# Nanobody mutations against arsenate reductase

The target is arsenate reductase (glutaredoxin) from Gammaproteobacteria: MCLINIYHNPKCSKSRKTLEILRKKKKKPKVIHYLIETPKDFELIRIANMLNKKVSEIVRVKDISIERERLLLSMDNYSISRWLSDNPKYIERPIVINHKKNKAVICRPPEKVLEVL

The starting nanobody, numbered sequentially along its chain, is: EVQLVESGGGLVQPGGSLRLSCAASGYDLSFFVTGWYRQAPGKGREFVAAISRYGSTNYADSVKGRFTISRDNSKNTVYLQMNSLRAEDTAVYYCAAIDERNFDNLYWGQGTQVTVSS

This is the structural model for those sequences.
């Protein structure tokens, strides 16, 4: 069985479209509603590593003031991961992990999910 | 109560150097990410540099290679060494800090004037 996780927000159109692509490809992903079942700080570090990114690169900066953003994103990986775990609305979505291939991708645009299938 | 006090501003000729200090009282900056912003007349406040509690640094592209941010925890002070100053560096420089353990508050100093003029 293919071990695919999607970190999903059902109110996000790109997240919904990504899940649709997975289902059309006959994948049976584990759907993680990260706003409800929020990843721990260690899990966020692991996810960022699988993405080949710093934790700062999985932060949604849209709703953060410019002054606060630059200071926040200058913090170390652990401090940002702890902050994201406490404030999951700032986690970028959707994130898809294919554990069989040990690959992850942020699916923006949604079609990027094909890179890890 | 966290208080940030900037010092070290002044008038300097192009190509000159200044060292700004941001001294904190009321709390220990070793738990903070601390940075410098600047605001020129008629412009918005712009980011200059930041240093994390563990010493990681980040700079605006316009100051990379000329400015160095550093921290002395024994003096509860963050410094901005500004070299090769240009007229475009003229601004009020503000120290700012966020507690890495509690992100609710952004603290600002009152600012220090840097003027680069021949």
């Amino acid at each position: 069985m293919c071990l695919i996780n999607i970190y999903h927000n059902p109110k996000c159109s790109k997240s919904r479209k990504t899940l649709e692509i997975l289902r059309k490809k006959k994948k049976k992903p584990k759907v993680i509603h990260y706003l409800i079942e929020t990843p721990k700080d260690f899990e966020l570090i692991r996810i960022a590593n699988m993405l080949n990114k710093k934790v700062s690169e999985i932060v949604r900066v849209k709703d953060i003031s410019i002054e606060r953003e630059r200071l926040l994103l200058s913090m170390d990986n652990y401090s940002i991961s702890r902050w994201l775990s406490d404030n999951p609305k700032y986690i970028e979505r959707p994130i898809v992990i294919n554990h069989k291939k040990n690959k992850a991708v942020i699916c923006r645009p949604p079609e990027k999910v094909l890179e890890v299938l | 109560e966290v208080q940030l006090v900037e010092s070290g501003g002044g008038l300097v000729q192009p190509g000159g150097s200044l060292r700004l200090s941001c001294a904190a009282s009321g709390y220990d900056l070793s738990f903070f990410v601390t940075g410098w912003y600047r605001q020129a007349p008629g412009k918005g406040r712009e980011f200059v540099a930041a240093i994390s509690r563990y010493g990681s640094t980040n700079y605006a592209d316009s100051v990379k290679g000329r400015f160095t941010i550093s921290r002395d925890n024994s003096k509860n002070t963050v410094y901005l060494q500004m070299n090769s100053l240009r007229a475009e560096d003229t601004a009020v420089y503000y120290c700012a800090a966020i507690d890495e353990r509690n992100f609710d508050n952004l603290y600002w100093g009152q600012g220090t004037q840097v003027t680069v003029s021949s």

All structures and binding effects here are computed predictions, not experimental measurements.

## CDR3 and CDR2 along the target's helices

Is A97→T predicted to be a gain or a loss for binding? Neither. At the base of the binder's CDR3, A97 only grazes target L71, and threonine finds no lasting partner. Binder N58 loses its hydrogen bond to target S74 at no apparent cost. The starting design remains the current lead.

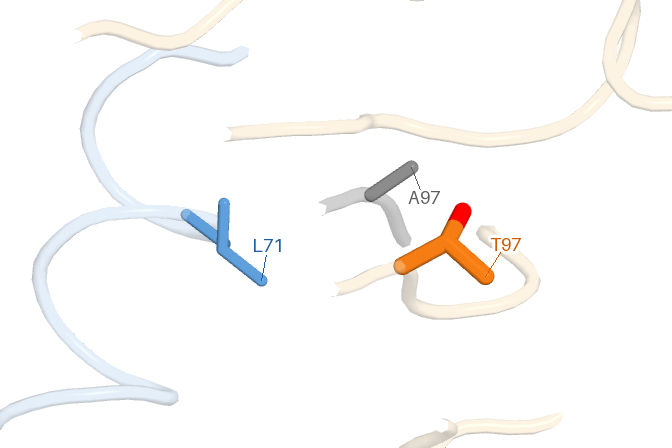
A97→T beside target L71, with the old side chain gray, the new one orange and target residues blue. Here and below, any dashes link polar atoms that lie close in one sampled model; the text counts only contacts that most of the models share.

Does Y54→W + F103→E sacrifice predicted binding strength? Yes, heavily, and the variant has no reliable placement on the target. In the current lead, Y54 of CDR2 rests on target D76, and F103 of CDR3 lies against target L72 and W83. A charge probably suits that hydrophobic patch poorly, though the bulkier tryptophan could also be responsible.

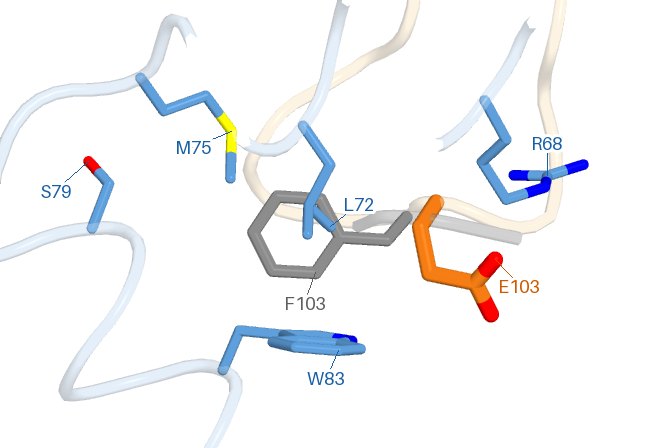
F103→E, overlaid on the lead's pose, near target L72, M75 and W83.

Is modelled binding up, down or flat after N58→M? Down, with no dependable pose. Methionine cannot reproduce the hydrogen bond from this CDR2 asparagine to target S74. That bond also vanished harmlessly with A97→T, so the longer, nonpolar side chain may itself be the trouble.

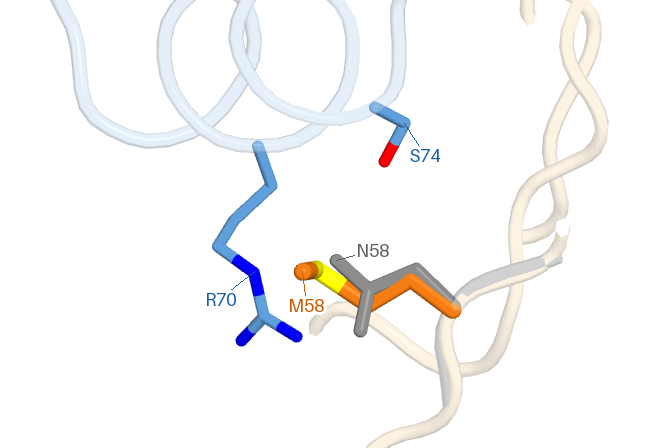
N58→M, overlaid on the lead's pose, near target R70 and S74.

Would you expect I98→V to loosen the binder's hold? No, the predicted hold is about the same. I98 in CDR3 touches target R68 and L71, while the shorter valine reaches only L71, which seems sufficient. Binder N58 trades its hydrogen bond to target S74 for simple contact.

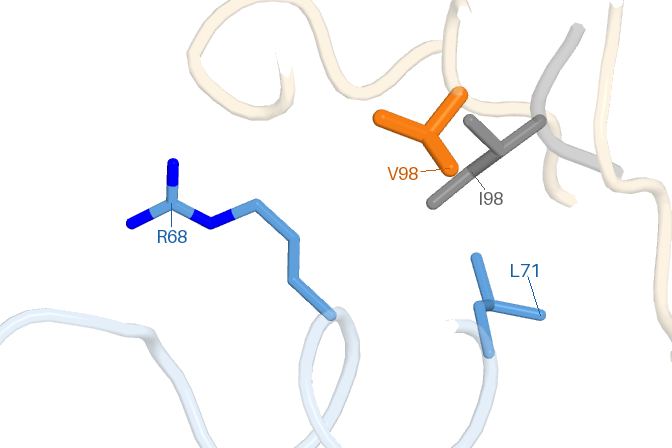
I98→V beside target R68 and L71.

Does I98→L favour or disfavour predicted binding? It favours it, and this variant becomes the current lead. Leucine touches the same target residues, R68 and L71, and binder N58 adds packing against target S74. The contacts barely explain the gain, but leucine's different branching may fit this surface better.

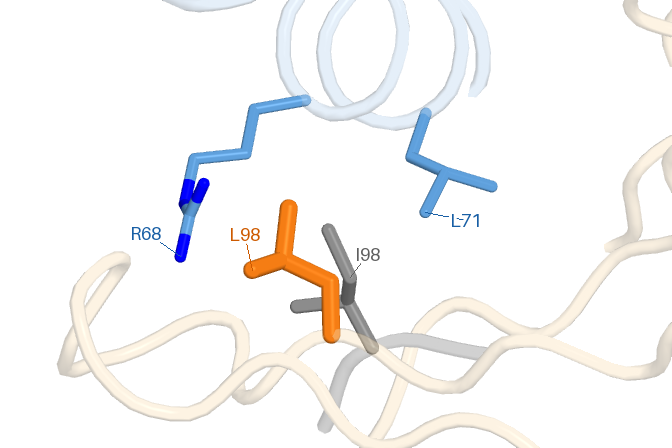
I98→L beside target R68 and L71.

## Around target R68 and R82

Does R53→D + L106→D count as a predicted gain, a loss or neutral? A large loss, with no trustworthy pose. R53 in CDR2 sits near the like-charged target R82, and L106 in CDR3 leans on target R68. Aspartates might seem natural partners for both arginines, but the target's acidic E67 and D76 could repel them. The two mutations' effects cannot be separated.

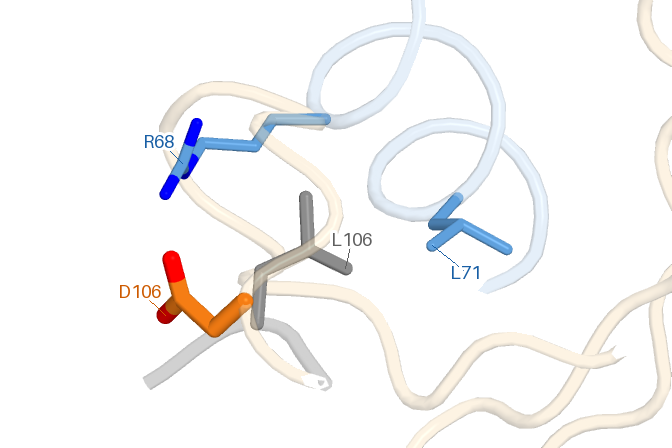
L106→D, overlaid on the lead's pose, near target R68 and L71.

Would F103→M be a gain or a loss for modelled binding? Neither. Methionine gives up phenylalanine's packing on target R68 but keeps the backbone hydrogen bond to it, and still covers target L72, M75 and W83. A flexible hydrophobic chain apparently serves as well as the ring here. The current lead keeps F103.

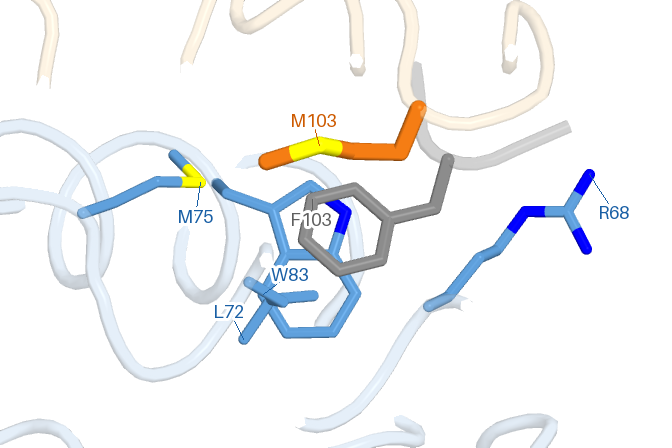
F103→M among target R68, L72, M75 and W83.

Does R101→Y + D104→Q + L106→Q, all in CDR3, cost predicted binding strength? No, strength improves, and all three enter the current lead. Y101 settles against target R82, where arginine had no steady partner, while position 104 still only brushes target R68. Q106 retains leucine's contact with R68, adds target L71 and hydrogen-bonds to the backbone of target E67.

Binder Y37 and Y59 also gain hydrogen bonds, with target L71 and R70 respectively. This wider polar network plausibly helps, though the variant isolates no single mutation.

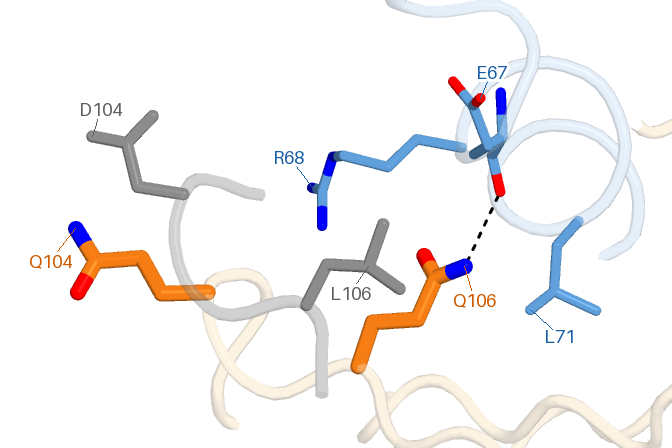
L106→Q + D104→Q near target E67, R68 and L71.

Up, down or flat: predicted binding after N102→T + F103→M + Q106→I? Sharply down. Position 102 has no stable target contact either way, and M103 loses the ring's contact with target R82. I106 packs against target E67, R68 and L71, but its side chain cannot hydrogen-bond to the E67 backbone. Binder Y37 also loses its bond to the backbone of target L71.

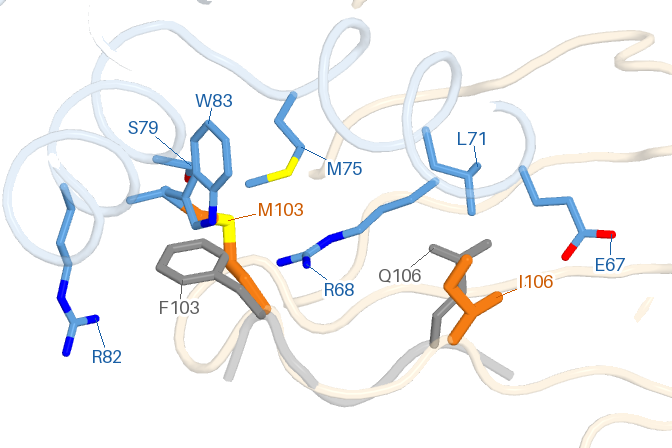
F103→M + Q106→I near target E67, R68, L71, M75 and W83.

Would you expect F103→M alone to loosen the current lead's hold? Yes, the predicted hold loosens. Methionine keeps target M75, W83 and the backbone bond to R68 but misses R82, and binder Y37 stops packing against target L71. The same mutation was neutral earlier, so its effect seems to depend on the surrounding loop.

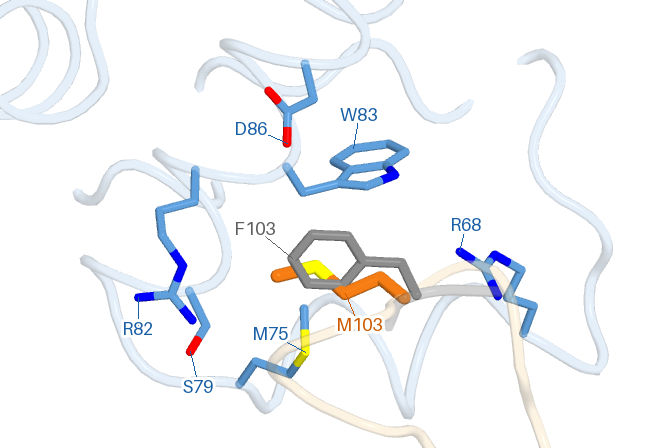
F103→M near target R68, M75, R82 and W83.

Does Q106→I alone favour modelled binding or disfavour it? It strongly disfavours it. Isoleucine touches only target L71, and the bond to the E67 backbone disappears, along with those from binder Y37 to target L71 and binder Y59 to target R70. New bonds from binder S52 and S56 to target D76 do not compensate. Glutamine's amide appears to steady this side of the interface.

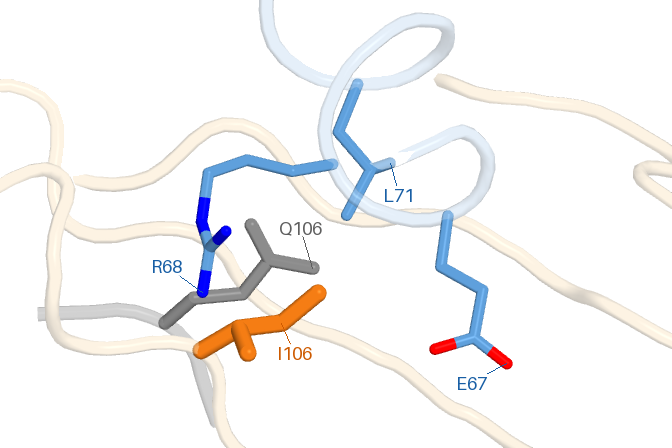
Q106→I beside target E67, R68 and L71.

Is the reversion Y101→R a predicted gain, a loss or neutral? Neutral. Tyrosine's packing against target R82 gives way to a backbone hydrogen bond with the same residue. The ring looks dispensable, suggesting that the triple mutation's gain owes more to one or both glutamines. Y101 stays in the current lead.

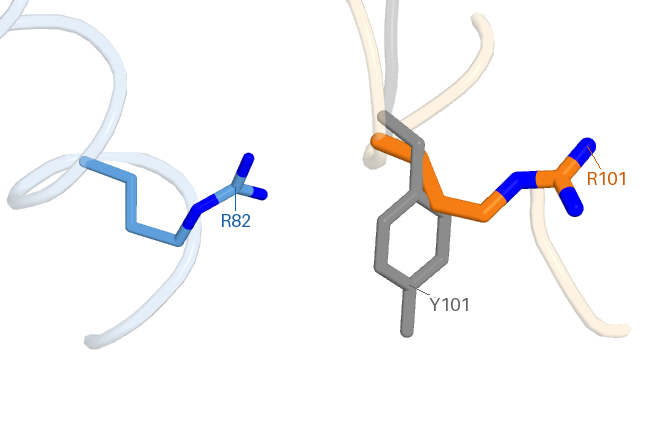
Y101→R beside target R82.

## The surface from target L71 to D76

Would G35→S + Y54→L be a gain or a loss for predicted binding? A large loss, leaving the binder without a credible pose. G35 in CDR1 lies just within reach of target L71, where even serine might crowd the interface. Leucine at 54 would replace the tyrosine on target D76 with a wholly nonpolar group. Either could be the cause.

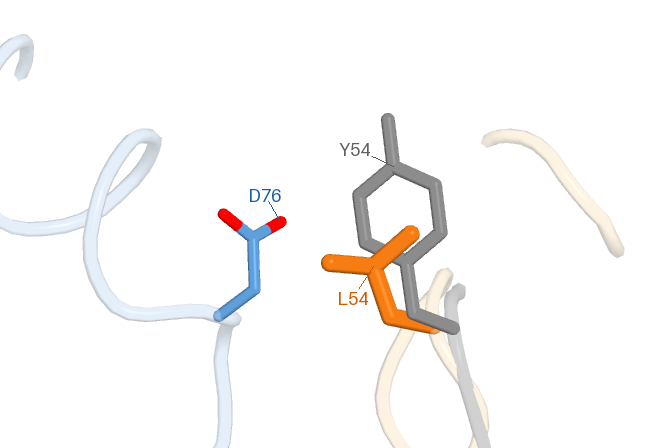
Y54→L, overlaid on the lead's pose, beside target D76.

Does F103→M + Q106→I sacrifice modelled binding strength? Yes, a great deal. M103 exchanges target R82 for L72, while I106 touches target E67 and L71 without glutamine's hydrogen bond. Binder Y37 again loses its bond to target L71. Each mutation is unfavourable alone, and neither rescues the other.

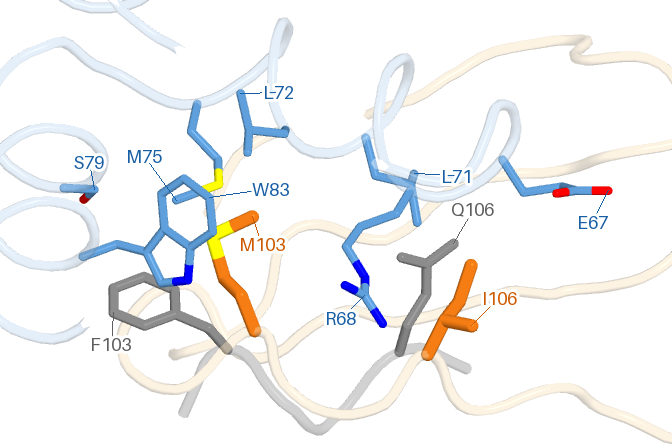
F103→M + Q106→I near target E67, L71, L72, M75 and W83.

Is predicted binding up, down or flat after V33→S? Far down, and the pose becomes uncertain. V33 in CDR1 nestles against target L71, S74 and M75. Serine is smaller and polar, so it probably leaves this largely hydrophobic spot poorly covered.

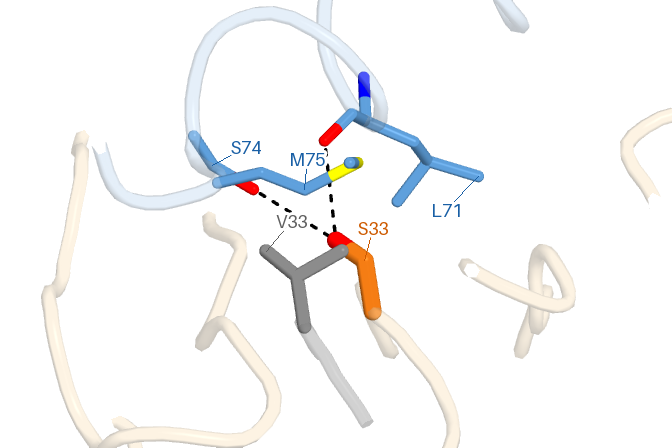
V33→S beside target L71, S74 and M75.

Would you expect Y54→G + F103→V to loosen the hold? No, the predicted hold tightens, making this variant the current lead. Where tyrosine rested on target D76, G54 now hydrogen-bonds to it through its backbone. Binder S52 adds another hydrogen bond to D76, and binder R53 forms a salt bridge with it. Removing the ring may let CDR2 close around the aspartate.

V103 exchanges target R82 for L72 while keeping M75, W83 and the backbone bond to R68. Binder L98 also reaches target M75. Neither mutation is tested alone, so the credit cannot be divided.

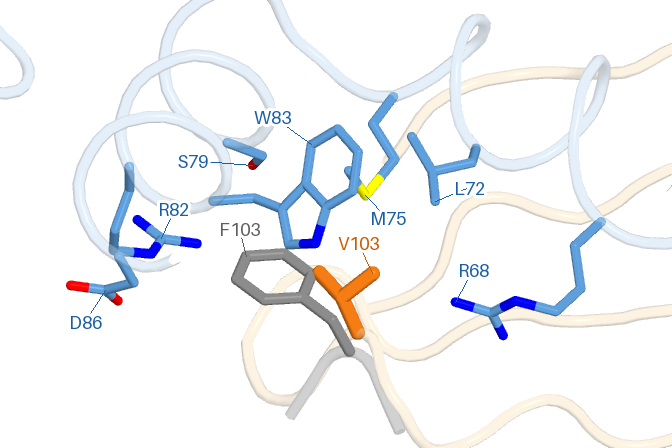
F103→V near target R68, L72, M75 and W83.

Does S52→F + G54→Y + L98→I favour or disfavour predicted binding? It heavily disfavours it, and no convincing pose emerges. In the current lead, S52 and G54 both hydrogen-bond to target D76, and L98 covers target L71, L72 and M75. Two rings probably crowd the aspartate, and isoleucine reverses an earlier gain, but their separate costs are unknown.

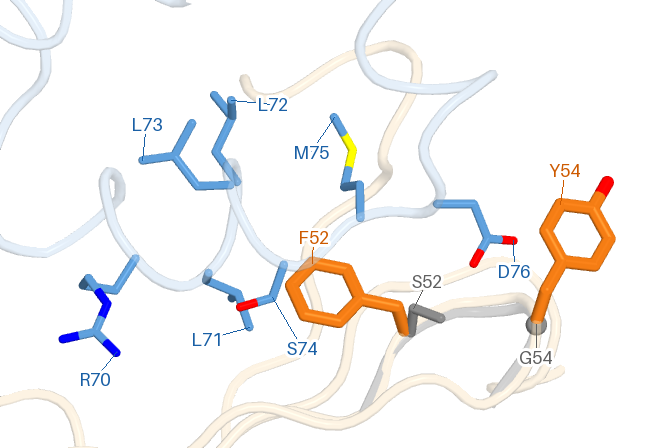
S52→F + G54→Y, overlaid on the lead's pose, near target S74, M75 and D76.

How does the modelling class E100→P: gain, loss or neutral? A severe loss, with the binder's placement in doubt. Despite the like charge of nearby target D76, E100 in CDR3 hydrogen-bonds to that residue's backbone and to target S79. It also packs against target M75 and bonds to target R82 through its own backbone. Proline lacks the carboxylate and may distort the loop as well.

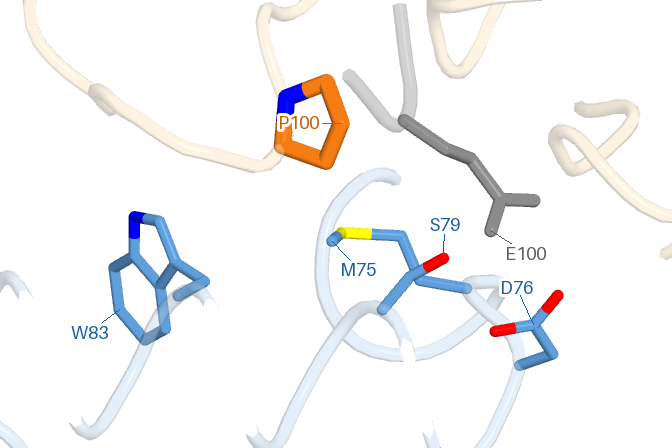
E100→P near target M75, D76, S79 and W83.

Would V33→I + S52→T + R53→G be a predicted gain or a loss? A large loss, again without a reliable pose. Glycine removes R53's salt bridge to target D76. Isoleucine adds bulk where V33 meets target L71, S74 and M75, as does threonine where S52 meets target M75 and D76. Lost charge pairing, crowding or both could account for the result.

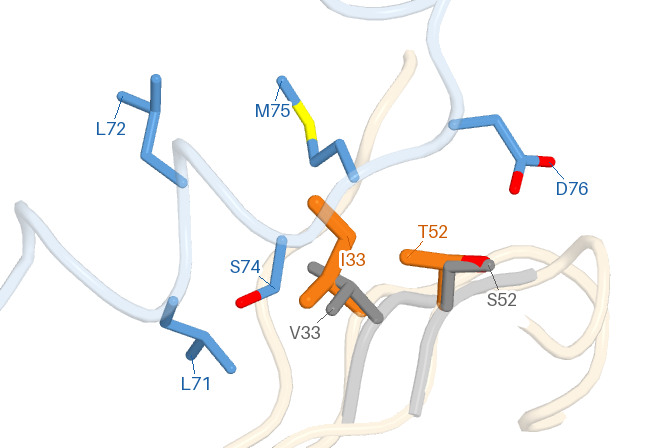
V33→I + S52→T, overlaid on the lead's pose, near target L71, M75 and D76.

## The whole interface

The best design carries Y54→G + I98→L + R101→Y + F103→V + D104→Q + L106→Q. Its predicted binding is far better than the starting nanobody's, and its interface is modelled with confidence.

Its sequence is: EVQLVESGGGLVQPGGSLRLSCAASGYDLSFFVTGWYRQAPGKGREFVAAISRGGSTNYADSVKGRFTISRDNSKNTVYLQMNSLRAEDTAVYYCAALDEYNVQNQYWGQGTQVTVSS

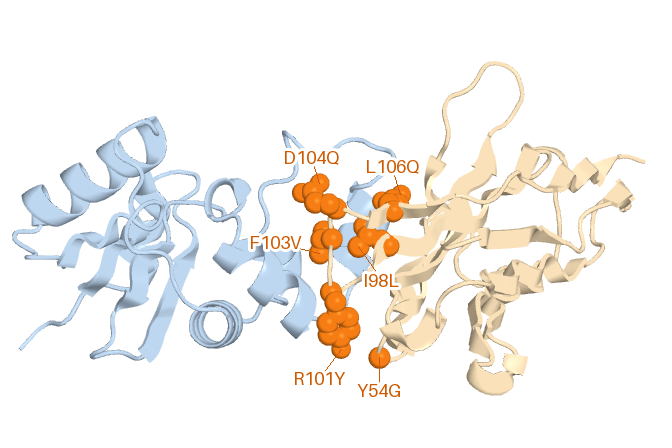
The final complex, with the target pale blue, the binder pale orange and side chains that differ from the start as orange spheres.

What does this target want from a binder? The predictions favour hydrophobic cover over target L71, L72, M75 and W83, supplied by binder V33, L98 and a nonpolar residue at 103, here valine. Framework residues Y37, F47 and W108 extend the contact along target E67, R70 and L71.

Around that core, they favour well-placed polar groups. Binder Q106 and Y37 bond to the target's backbone at E67, N58 to target R70 and S74, and E100 to target S79. Target D76 is best met by a compact CDR2, with S52, positively charged R53 and G54. Position 101 accepts tyrosine or arginine.

The predictions argue against serine at 33, methionine at 58, proline at 100 and isoleucine at 106. With less certainty, since these mutations come only in combinations, they also discourage added bulk at 35 and 52 and acidic side chains at 53, 103 and 106.